# A nanobody against 2-dehydro-3-deoxyphosphogluconate aldolase, change by change

The target is 2-dehydro-3-deoxyphosphogluconate aldolase from *Solibacillus*, and the starting binder is a nanobody. Every structure and every outcome below is computed, not measured: no change has been tested at the bench. Residues are numbered sequentially along each chain.

Target sequence: MRSAMMNTLEHLKKYPIISILRRLPQENCLKAVQALYEGGIRSVEITADSDDILSTIGEIKMRYPSMKVGAGTVLSVDMAEQLLDCRVDFMLSPVVNKTVIQKVVMNNCIMIPGAFTPTEVLEAYEAGAQIIKLFPAHFLGSKFIKDLSGPLPFIPCAPTGGIDSSNILEYLEAGAHCLGVSSAFPTHSKTIGDNEYQEIVRKALEITAIVRKFQEG

Starting nanobody: QVQLVESGGGSVQAGGSLRLSCAASGSISNFLLMAWFRQAPGKGREGVAVIGDSPAYTDAVKGRFTISQDNAKNTLYLQMNSLKPEDTAMYYCAAFDPNAKDGDYNDGFFFDYWGQGTQVTVSS

Predicted structure:
């Protein structure tokens, strides 16, 4: 029988696009998730600084049982403990905090901390993180993953920052395990009307098609 | 509310130098990261240099540009040497604060605060 951690890790490899939703009201977040799901997205991150994050995670998991839901911006043990109680599928942070990593991993949950240098990548891995968020990827590029694969080939990476349909393939070819992407949804909208909804679906379909083609080849 | 204001742009011949400044309305030590981005006409916004504990640069500018900050003056700098026509762009200062409540959401860049930009034009 597989552990919940192994199931989530395999899911993130199979559905490697983690769509990131920052600071949306619950109603808009749920509409965005609906559009992302229609577009083939099966992994989402809701940032912990979102109002009502615990109930929002619960609602998404209830409505979309095949969706893996992560909590982002987990900066403290107290926040990690609350998220463990609501059975979030994985957690992410922008920084390496060994105490937070150890707390999450000791409770059989996937932790994806942000790292910016090879030293930080190794520190996060040695603290028990299963995937290392390469953030901000705008400044690292896919070359950073290739360069890491020489000395540290065993460390799964999730580049995040500046990733869209124009560069997803190069990150996948460089060996990314999964990718953090926010480009499939409106940047400022607190209201998701029919046009915004269809734009999210269209962008999600474009991204998931690239992934499917890569996985078939 | 955090404000970032760039200055120091202008026109220069290829091979020349410019120093960009970004003045912040509050303490820059509160930001996890500060960065310079640029956008050439008809192209998307791209990263140039970022600084947290240490600086990092995209390949296009490495060895030619230096990012630095002066916490006492709440100012971020970009020293640009050996400028090329390809460096012509609007340059933007940005800051990342994971605790920000009023930053720009869901734009794919993840930086919360942005300046209005300063134009750099490099002629042949």
């Amino acid at each position: 029988m597989r552990s919940a951690m192994m199931n989530t890790l395999e899911h993130l490899k199979k559905y490697p696009i983690i769509s990131i939703l920052r600071r949306l009201p619950q109603e808009n977040c749920l509409k965005a998730v609906q559009a992302l799901y229609e577009g083939g997205i099966r992994s989402v991150e809701i940032t912990a600084d979102s109002d009502d994050i615990l109930s929002t995670i619960g609602e998404i998991k209830m409505r979309y049982p095949s969706m893996k839901v992560g909590a982002g911006t987990v900066l403290s043990v107290d926040m990690a403990e609350q998220l463990l109680d609501c059975r979030v599928d994985f957690m992410l942070s922008p920084v390496v905090n060994k105490t937070v990593i150890q707390k999450v991993v000791m409770n059989n949950c996937i932790m994806i901390p942000g790292a910016f240098t090879p030293t930080e990548v190794l520190e996060a891995y040695e603290a028990g993180a299963q995937i290392i968020k390469l953030f901000p990827a705008h400044f690292l590029g896919s070359k950073f993953i290739k360069d890491l694969s020489g000395p540290l080939p065993f460390i799964p990476c999730a580049p995040t920052g500046g990733i869209d349909s124009s560069n997803i393939l190069e990150y996948l070819e460089a060996g990314a395990h999964c990718l953090g992407v926010s480009s499939a949804f409106p940047t400022h909208s607190k209201t998701i009307g029919d046009n915004e909804y269809q734009e999210i679906v269209r962008k999600a379909l474009e991204i998931t098609a690239i992934v499917r083609k890569f996985q078939e080849g | 509310q955090v404000q970032l204001v760039e200055s120091g742009g202008g026109s220069v011949q290829a091979g020349g130098s410019l120093r960009l400044s970004c003045a912040a309305s509050g303490s820059i030590s509160n930001f996890l990261l500060m960065a310079w981005f640029r956008q050439a006409p008809g192209k998307g916004r791209e990263g140039v240099a970022v600084i947290g504990d240490s600086p990092a640069y995209t390949d296009a500018v490495k060895g030619r540009f230096t990012i630095s900050q002066d916490n006492a003056k709440n100012t971020l700098y970009l020293q640009m040497n050996s400028l090329k026509p390809e460096d012509t762009a609007m340059y933007y200062c940005a800051a990342f604060d994971p605790n920000a409540k009023d930053g720009d959401y869901n734009d794919g860049f993840f930086f919360d605060y942005w300046g209005q930009g300063t134009q750099v034009t490099v002629s042949s």

## L33F with F96Y

The first mutant carries two changes, L33->F in CDR1 and F96->Y in CDR3. In the starting design, which serves as the first template, L33 rests against the target's P136, while F96 sits against the target's P94 and F135.

If L33->F and F96->Y were made together, binding to the target would probably be improved, so this mutant becomes the new template. F33 now reaches the target's F116 and F135 as well as P136. Y96 keeps both of its predecessor's partners, and the binder's F109 loses its contact with the target's H138. A likely reason for the gain is that a larger aromatic ring at 33 covers more of a greasy surface, though the two changes were made together and can't be credited separately.

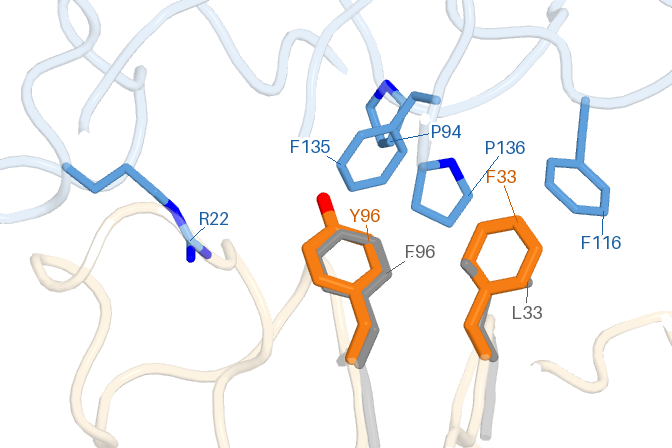
Close-up of L33F and F96Y near the target's R22, P94, F116, F135 and P136, with the old side chains in gray, the new ones in orange and the target's residues in blue. Dashes in these pictures mark polar contacts in a single prediction; a bond that most other predictions lack is treated as absent in the text.

## A56I

A56 is in CDR2, where its small side chain touches the target's F116. This mutant makes the change A56->I, giving that position a bulkier, more hydrophobic side chain.

The binder with A56->I is predicted to underperform the template, which stays as it is. That comes despite a longer list of contacts: I56 meets the target's F116, F139 and L140, and F109 regains its contact with H138. The contacts don't explain the loss. Perhaps the extra bulk carries a cost that they don't show.

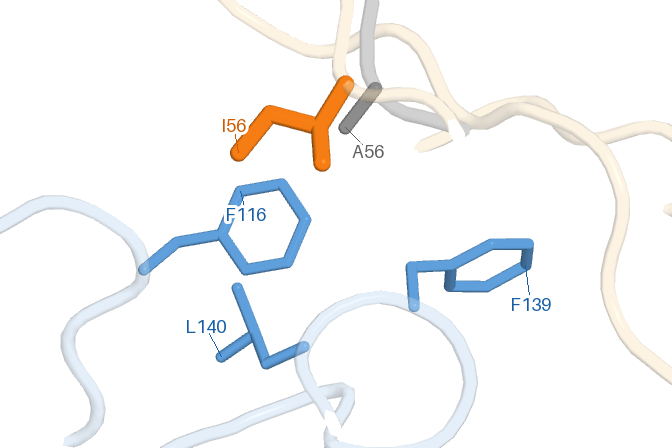
Close-up of A56I beside the target's F116, F139 and L140.

## F111R

F111, in CDR3, lies against the target's P136 and F139. The change F111->R swaps an aromatic ring for a long, positively charged side chain.

For the F111->R mutant, target affinity versus the template is predicted to be much lower, and the template is kept. The model can't place R111 reliably, so there are no new contacts to read. The probable problem is chemical: an arginine pays a price for leaving water to sit beside a proline and a phenylalanine, and neither offers a charge in return.

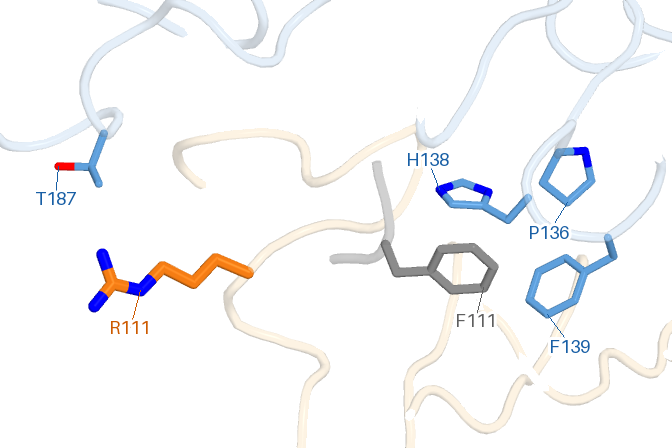
Close-up of F111R, laid onto the earlier design's pose, near the target's P136, H138, F139 and T187.

## Y105L

In the template, Y105 in CDR3 lies against the target's R22. The change Y105->L removes both the aromatic ring and its hydroxyl group.

There is reason to expect that Y105->L makes binding to the target neither stronger nor weaker, so the template doesn't change. L105 leaves R22 behind and makes only light contact with the target's T187 and K190. Since giving up the tyrosine's contact costs so little in the prediction, that contact probably contributes little to the template.

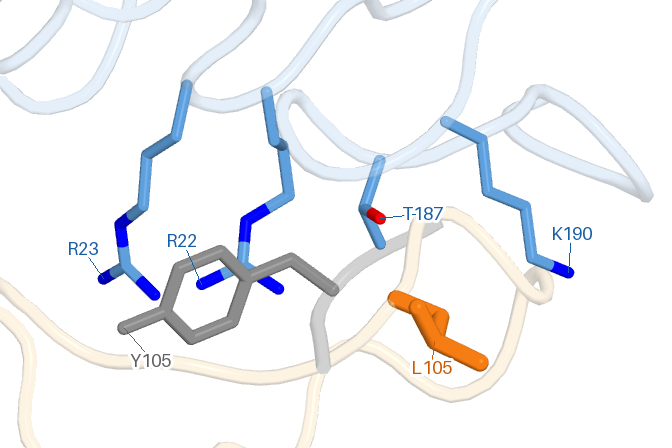
Close-up of Y105L near the target's R22, R23, T187 and K190.

## K101L

K101 is another CDR3 residue, and it only grazes the target's R23 and D49. The change K101->L replaces its positive charge with a neutral, hydrophobic side chain.

Following K101->L, this binder is expected to bind the target about as tightly as the template, which carries on unchanged. L101 keeps a faint contact with R23 and loses the one with D49. The simplest inference is that this side chain sits at the margin of the interface, where neither its charge nor its shape matters much.

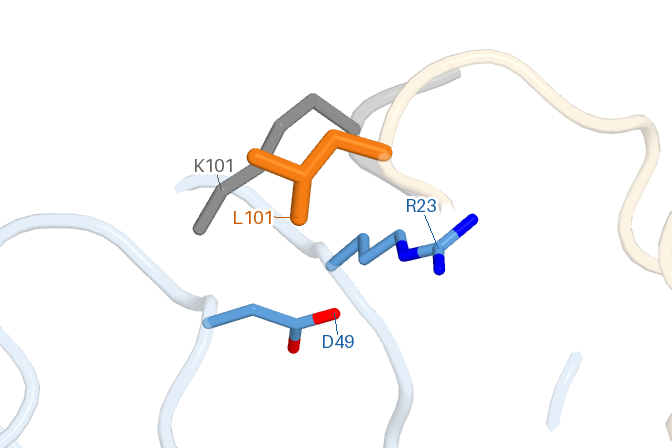
Close-up of K101L near the target's R23 and D49.

## A100Y

A100, also in CDR3, holds the target's R23 through a hydrogen bond from its own backbone. The change A100->Y leaves the backbone in place but adds a large aromatic side chain.

If A100->Y were made, binding to the target would probably be badly compromised, and the template stays. The backbone hydrogen bond to R23 survives, so the listed contacts don't account for the drop. Bulk is the obvious suspect, since alanine is small and tyrosine is not, but that remains a guess.

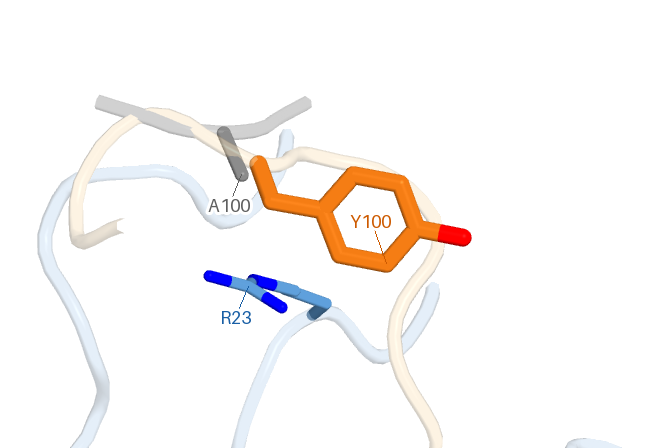
Close-up of A100Y beside the target's R23.

## V50D with T58Y

This mutant has two changes in CDR2, V50->D and T58->Y. In the template, V50 nestles against the target's F116 and F139, and T58 brushes the target's H138 and F139.

The binder with V50->D and T58->Y is predicted to fall far short of the template, which is retained. Neither new side chain settles into a reliable position in the model. A negative charge in place of valine suits two phenylalanines poorly and may well contribute, but the pair was tried together, so the share owed to T58->Y is unknown.

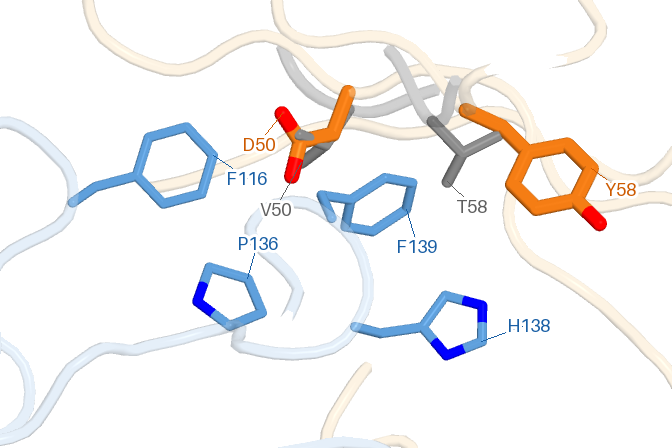
Close-up of V50D and T58Y near the target's F116, P136, H138 and F139.

## F111I with D112F

Here two neighbors in CDR3 change at once, F111->I and D112->F. F111 covers the target's P136 and F139, while D112 forms a salt bridge with the target's R22 and R23.

For the mutant with F111->I and D112->F, target affinity versus the template is predicted to be lower, so the template is kept. I111 holds no lasting contact with the target. F112 still lies against R22, but the salt bridge is gone, and F33 lets go of F116. F109 gains contacts with the target's H138 and G162, apparently not enough to compensate. Losing an aromatic contact and a charge pair together could explain the result, without showing which matters more.

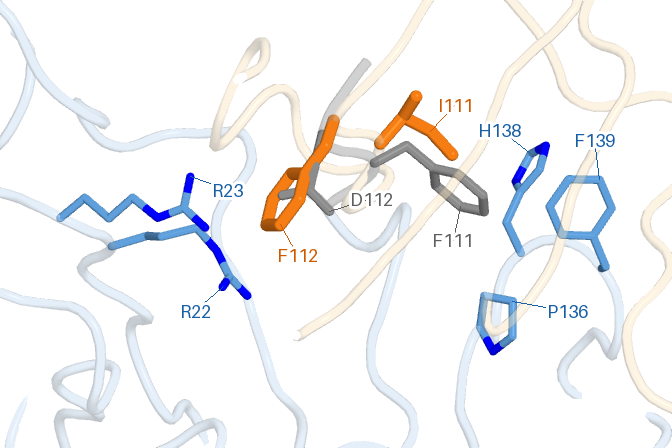
Close-up of F111I and D112F near the target's R22, R23, P136, H138 and F139.

## V50Y with A56E

Two CDR2 positions change in this mutant, V50->Y and A56->E. V50 contacts the target's F116 and F139, and A56 contacts F116.

There is reason to expect that V50->Y with A56->E makes binding to the target much weaker, and the template remains in place. Y50 touches F116, F139 and also P136, while E56 stays against F116. The binder's D97 gains a backbone hydrogen bond to the target's R23, and F109 returns to H138. Yet F33 loses both F116 and P136. One possible reading is that the larger side chains crowd F33 off the surface, with no way to say which of them is responsible.

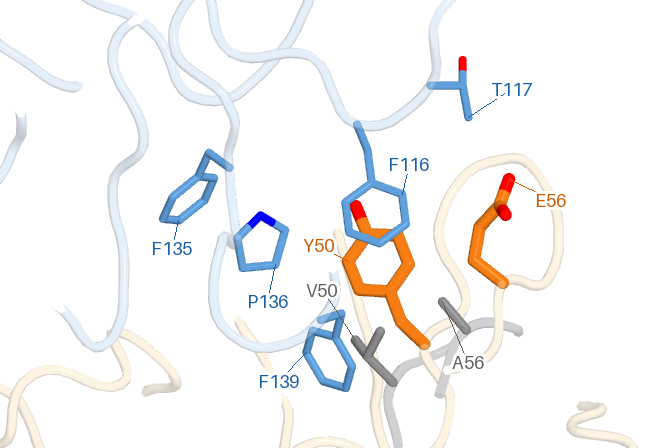
Close-up of V50Y and A56E near the target's F116, T117, F135, P136 and F139.

## F110M

F110, in CDR3, has a wide set of partners on the target: I20, F135, T160, G161 and S182. The change F110->M trades its rigid ring for a flexible, unbranched side chain that is still hydrophobic.

Following F110->M, this binder is predicted to bind the target much more tightly, and the mutant becomes the new template. M110 keeps I20, F135 and T160, and its backbone now hydrogen-bonds to the target's R22. F109 also gains contacts with H138 and G162. A flexible side chain may simply adapt better to this varied surface than a flat ring does.

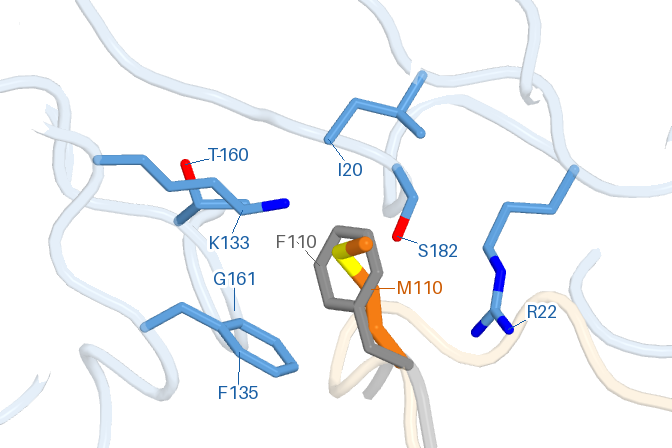
Close-up of F110M near the target's I20, R22, K133, F135, T160, G161 and S182.

## A100K

This mutant returns to A100, whose backbone hydrogen-bonds to the target's R23. The change A100->K introduces a long side chain with a positive charge.

If A100->K were made, binding to the target would probably be compromised, so the template is unchanged. The backbone hydrogen bond holds once more, and K100 lies along R23. That places two positive charges close together, and their repulsion is a reasonable explanation.

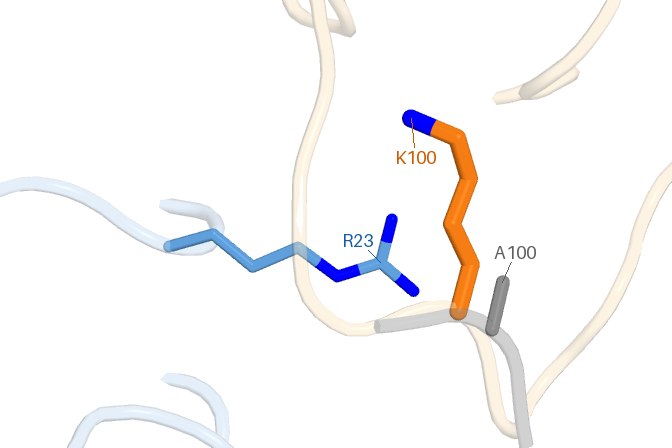
Close-up of A100K beside the target's R23.

## D104Y with M110I

Both changes are in CDR3: D104->Y and M110->I. In the template, D104 forms a salt bridge with the target's K190, and M110 touches I20, F135 and T160 while its backbone bonds to R22.

The binder with D104->Y and M110->I is predicted to underperform the template, which is kept. Y104 has only slight contact with the target's R22 and T187. I110 keeps the backbone hydrogen bond and F135 and picks up S182, but gives up I20 and T160. T58 gains F139 and F111 gains H138, while G108 loses its backbone pairing with the target's G162. The lost salt bridge may matter, as may the poorer fit at 110; this mutant can't separate them.

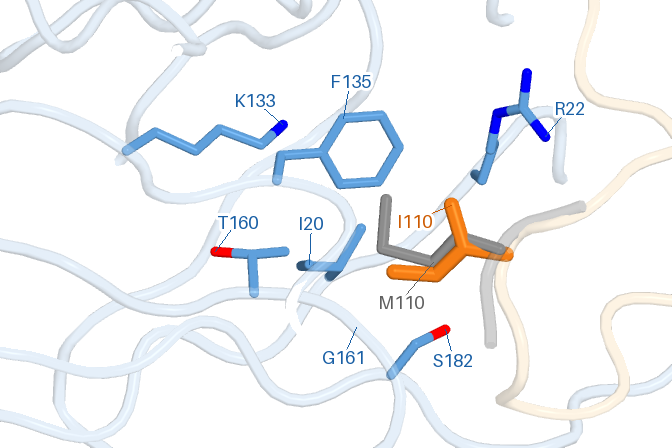
Close-up of M110I near the target's I20, R22, K133, F135, T160, G161 and S182.

## Y96F with N106G

Y96->F restores the starting residue at 96, and N106->G strips the side chain from a second CDR3 position. Y96 contacts the target's P94 and F135, and N106 lightly touches S182, F185 and T187.

For the mutant with Y96->F and N106->G, target affinity versus the template is predicted to be similar, so the template stands. F96 keeps the same two partners, and G106 just meets the target's H188. The tyrosine's hydroxyl probably adds little here, although opposing effects from the two changes could also cancel out.

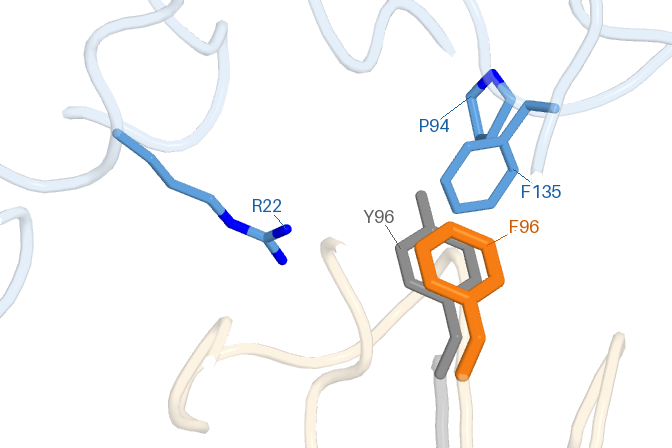
Close-up of Y96F near the target's R22, P94 and F135.

## A56V with D107N

This mutant combines A56->V in CDR2 with D107->N in CDR3. A56 touches the target's F116, and D107 has no lasting contact.

There is reason to expect that A56->V with D107->N makes binding to the target much weaker, and the template is kept. Again the contacts look favorable: V56 reaches F116 and F139, N107 makes a backbone hydrogen bond to S182, F109 makes one to H138, and F111 touches H138. The only listed loss is F109's contact with G162, so the size of the drop goes unexplained.

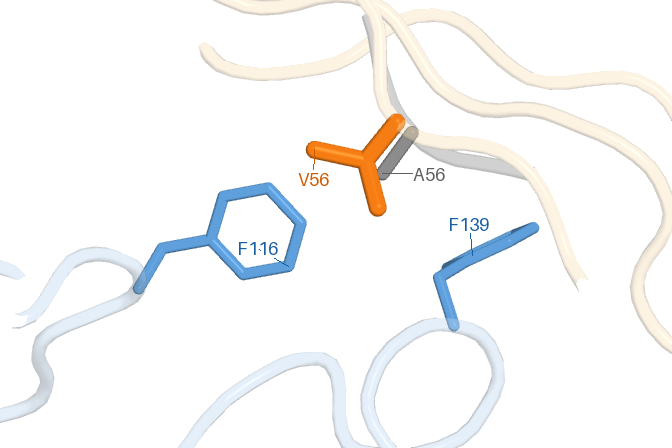
Close-up of A56V beside the target's F116 and F139.

## Y105P with G108K

Two CDR3 changes come together here, Y105->P and G108->K. Y105 lies against the target's R22, and G108 pairs backbone to backbone with the target's G162.

Following Y105->P and G108->K, this binder is expected to bind the target more tightly, and the mutant becomes the new template. P105 contacts R22 and R23 and makes a backbone hydrogen bond to R22. K108 keeps the pairing with G162 and adds a salt bridge to the target's D164. M110 gains R22 and S182, and D107 gains a backbone hydrogen bond to S182. Opposite charges at K108 and D164 offer a natural explanation, but the proline may share the credit.

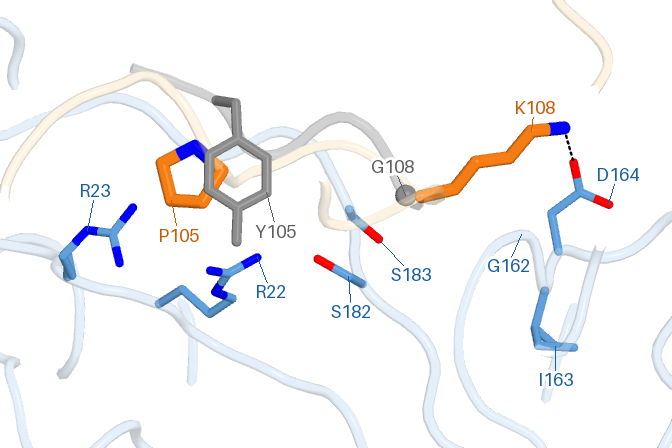
Close-up of Y105P and G108K near the target's R22, R23, G162, I163, D164, S182 and S183.

## M110T

M110 now touches the target's I20, R22, F135, T160 and S182, with a backbone hydrogen bond to R22. The change M110->T makes the side chain shorter and more polar.

If M110->T were made, binding to the target would probably be compromised, so the template is retained. T110 keeps the backbone hydrogen bond, but its side chain holds only F135. K108 gains the target's S183, while P105 loses its hydrogen bond to R22. Threonine is probably too small and too polar to replace methionine's broad hydrophobic contact.

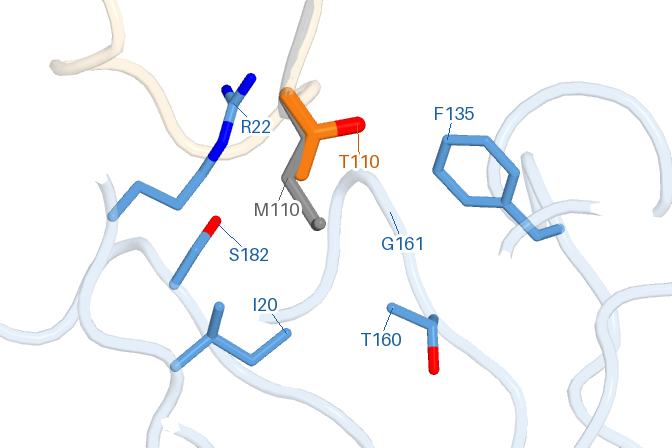
Close-up of M110T near the target's I20, R22, F135, T160, G161 and S182.

## F111L

F111 still covers the target's P136 and F139. The change F111->L keeps the position hydrophobic but removes the ring.

The binder with F111->L is predicted to fall far behind the template, which is kept. L111 leaves both partners and only skims R22. F33 loses F116, P98 loses P94, and P105 loses its hydrogen bond to R22, while G103 gains a backbone hydrogen bond to R23. Leucine is greasy too, so the ring's larger flat surface seems to be what counts.

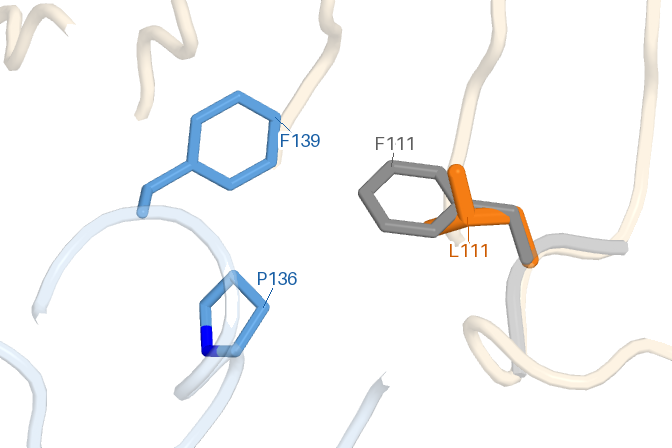
Close-up of F111L beside the target's P136 and F139.

## The final design

The best design overall is the template that came out of Y105->P with G108->K. It also carries L33->F, F96->Y and F110->M, and it is predicted to bind far better than the starting nanobody.

Final nanobody: QVQLVESGGGSVQAGGSLRLSCAASGSISNFLFMAWFRQAPGKGREGVAVIGDSPAYTDAVKGRFTISQDNAKNTLYLQMNSLKPEDTAMYYCAAYDPNAKDGDPNDKFMFDYWGQGTQVTVSS

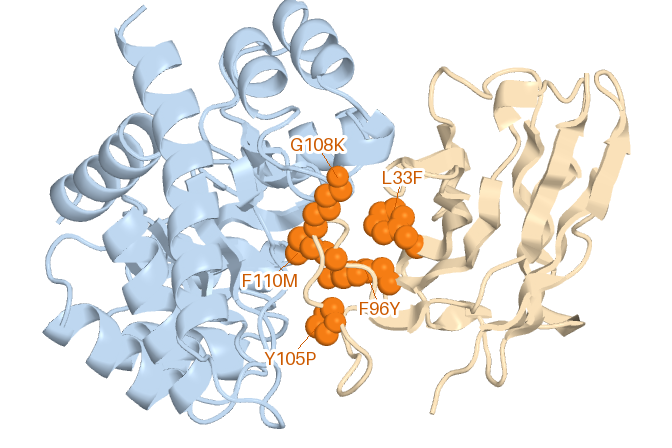
The whole final complex, with the target in pale blue, the binder in pale orange and the side chains that differ from the start shown as orange spheres.

## What this target wants from a binder

The predictions favor an aromatic, hydrophobic core facing the target's F116, F135, P136 and F139. Position 111 is the clearest case: phenylalanine is preferred, and arginine and leucine are each predicted to cost a great deal. Isoleucine also appears in a weaker mutant, though alongside a second change. Phenylalanine at 33 looks useful, with the caution that it arrived together with F96->Y.

Position 110 favors methionine. Phenylalanine and threonine both come out behind it, and so does isoleucine in a paired mutant. Small residues look best at 56 and 100: isoleucine at 56 is predicted to hurt, as are tyrosine and lysine at 100. Valine is the safest choice at 50, since both mutants that replace it do much worse, though each has a second change.

Around the rim, charge should complement the target. Lysine at 108 can pair with D164, and aspartate at 112 with R22 and R23, although neither was tested alone. An added positive charge near R23 is best avoided, as the lysine at 100 suggests. Positions 101 and 105 tolerate leucine, so they offer room to adjust other properties.

The broader lesson is that more contacts don't guarantee a better prediction. Both larger hydrophobic residues tried at 56 gain contacts, yet both mutants rank lower.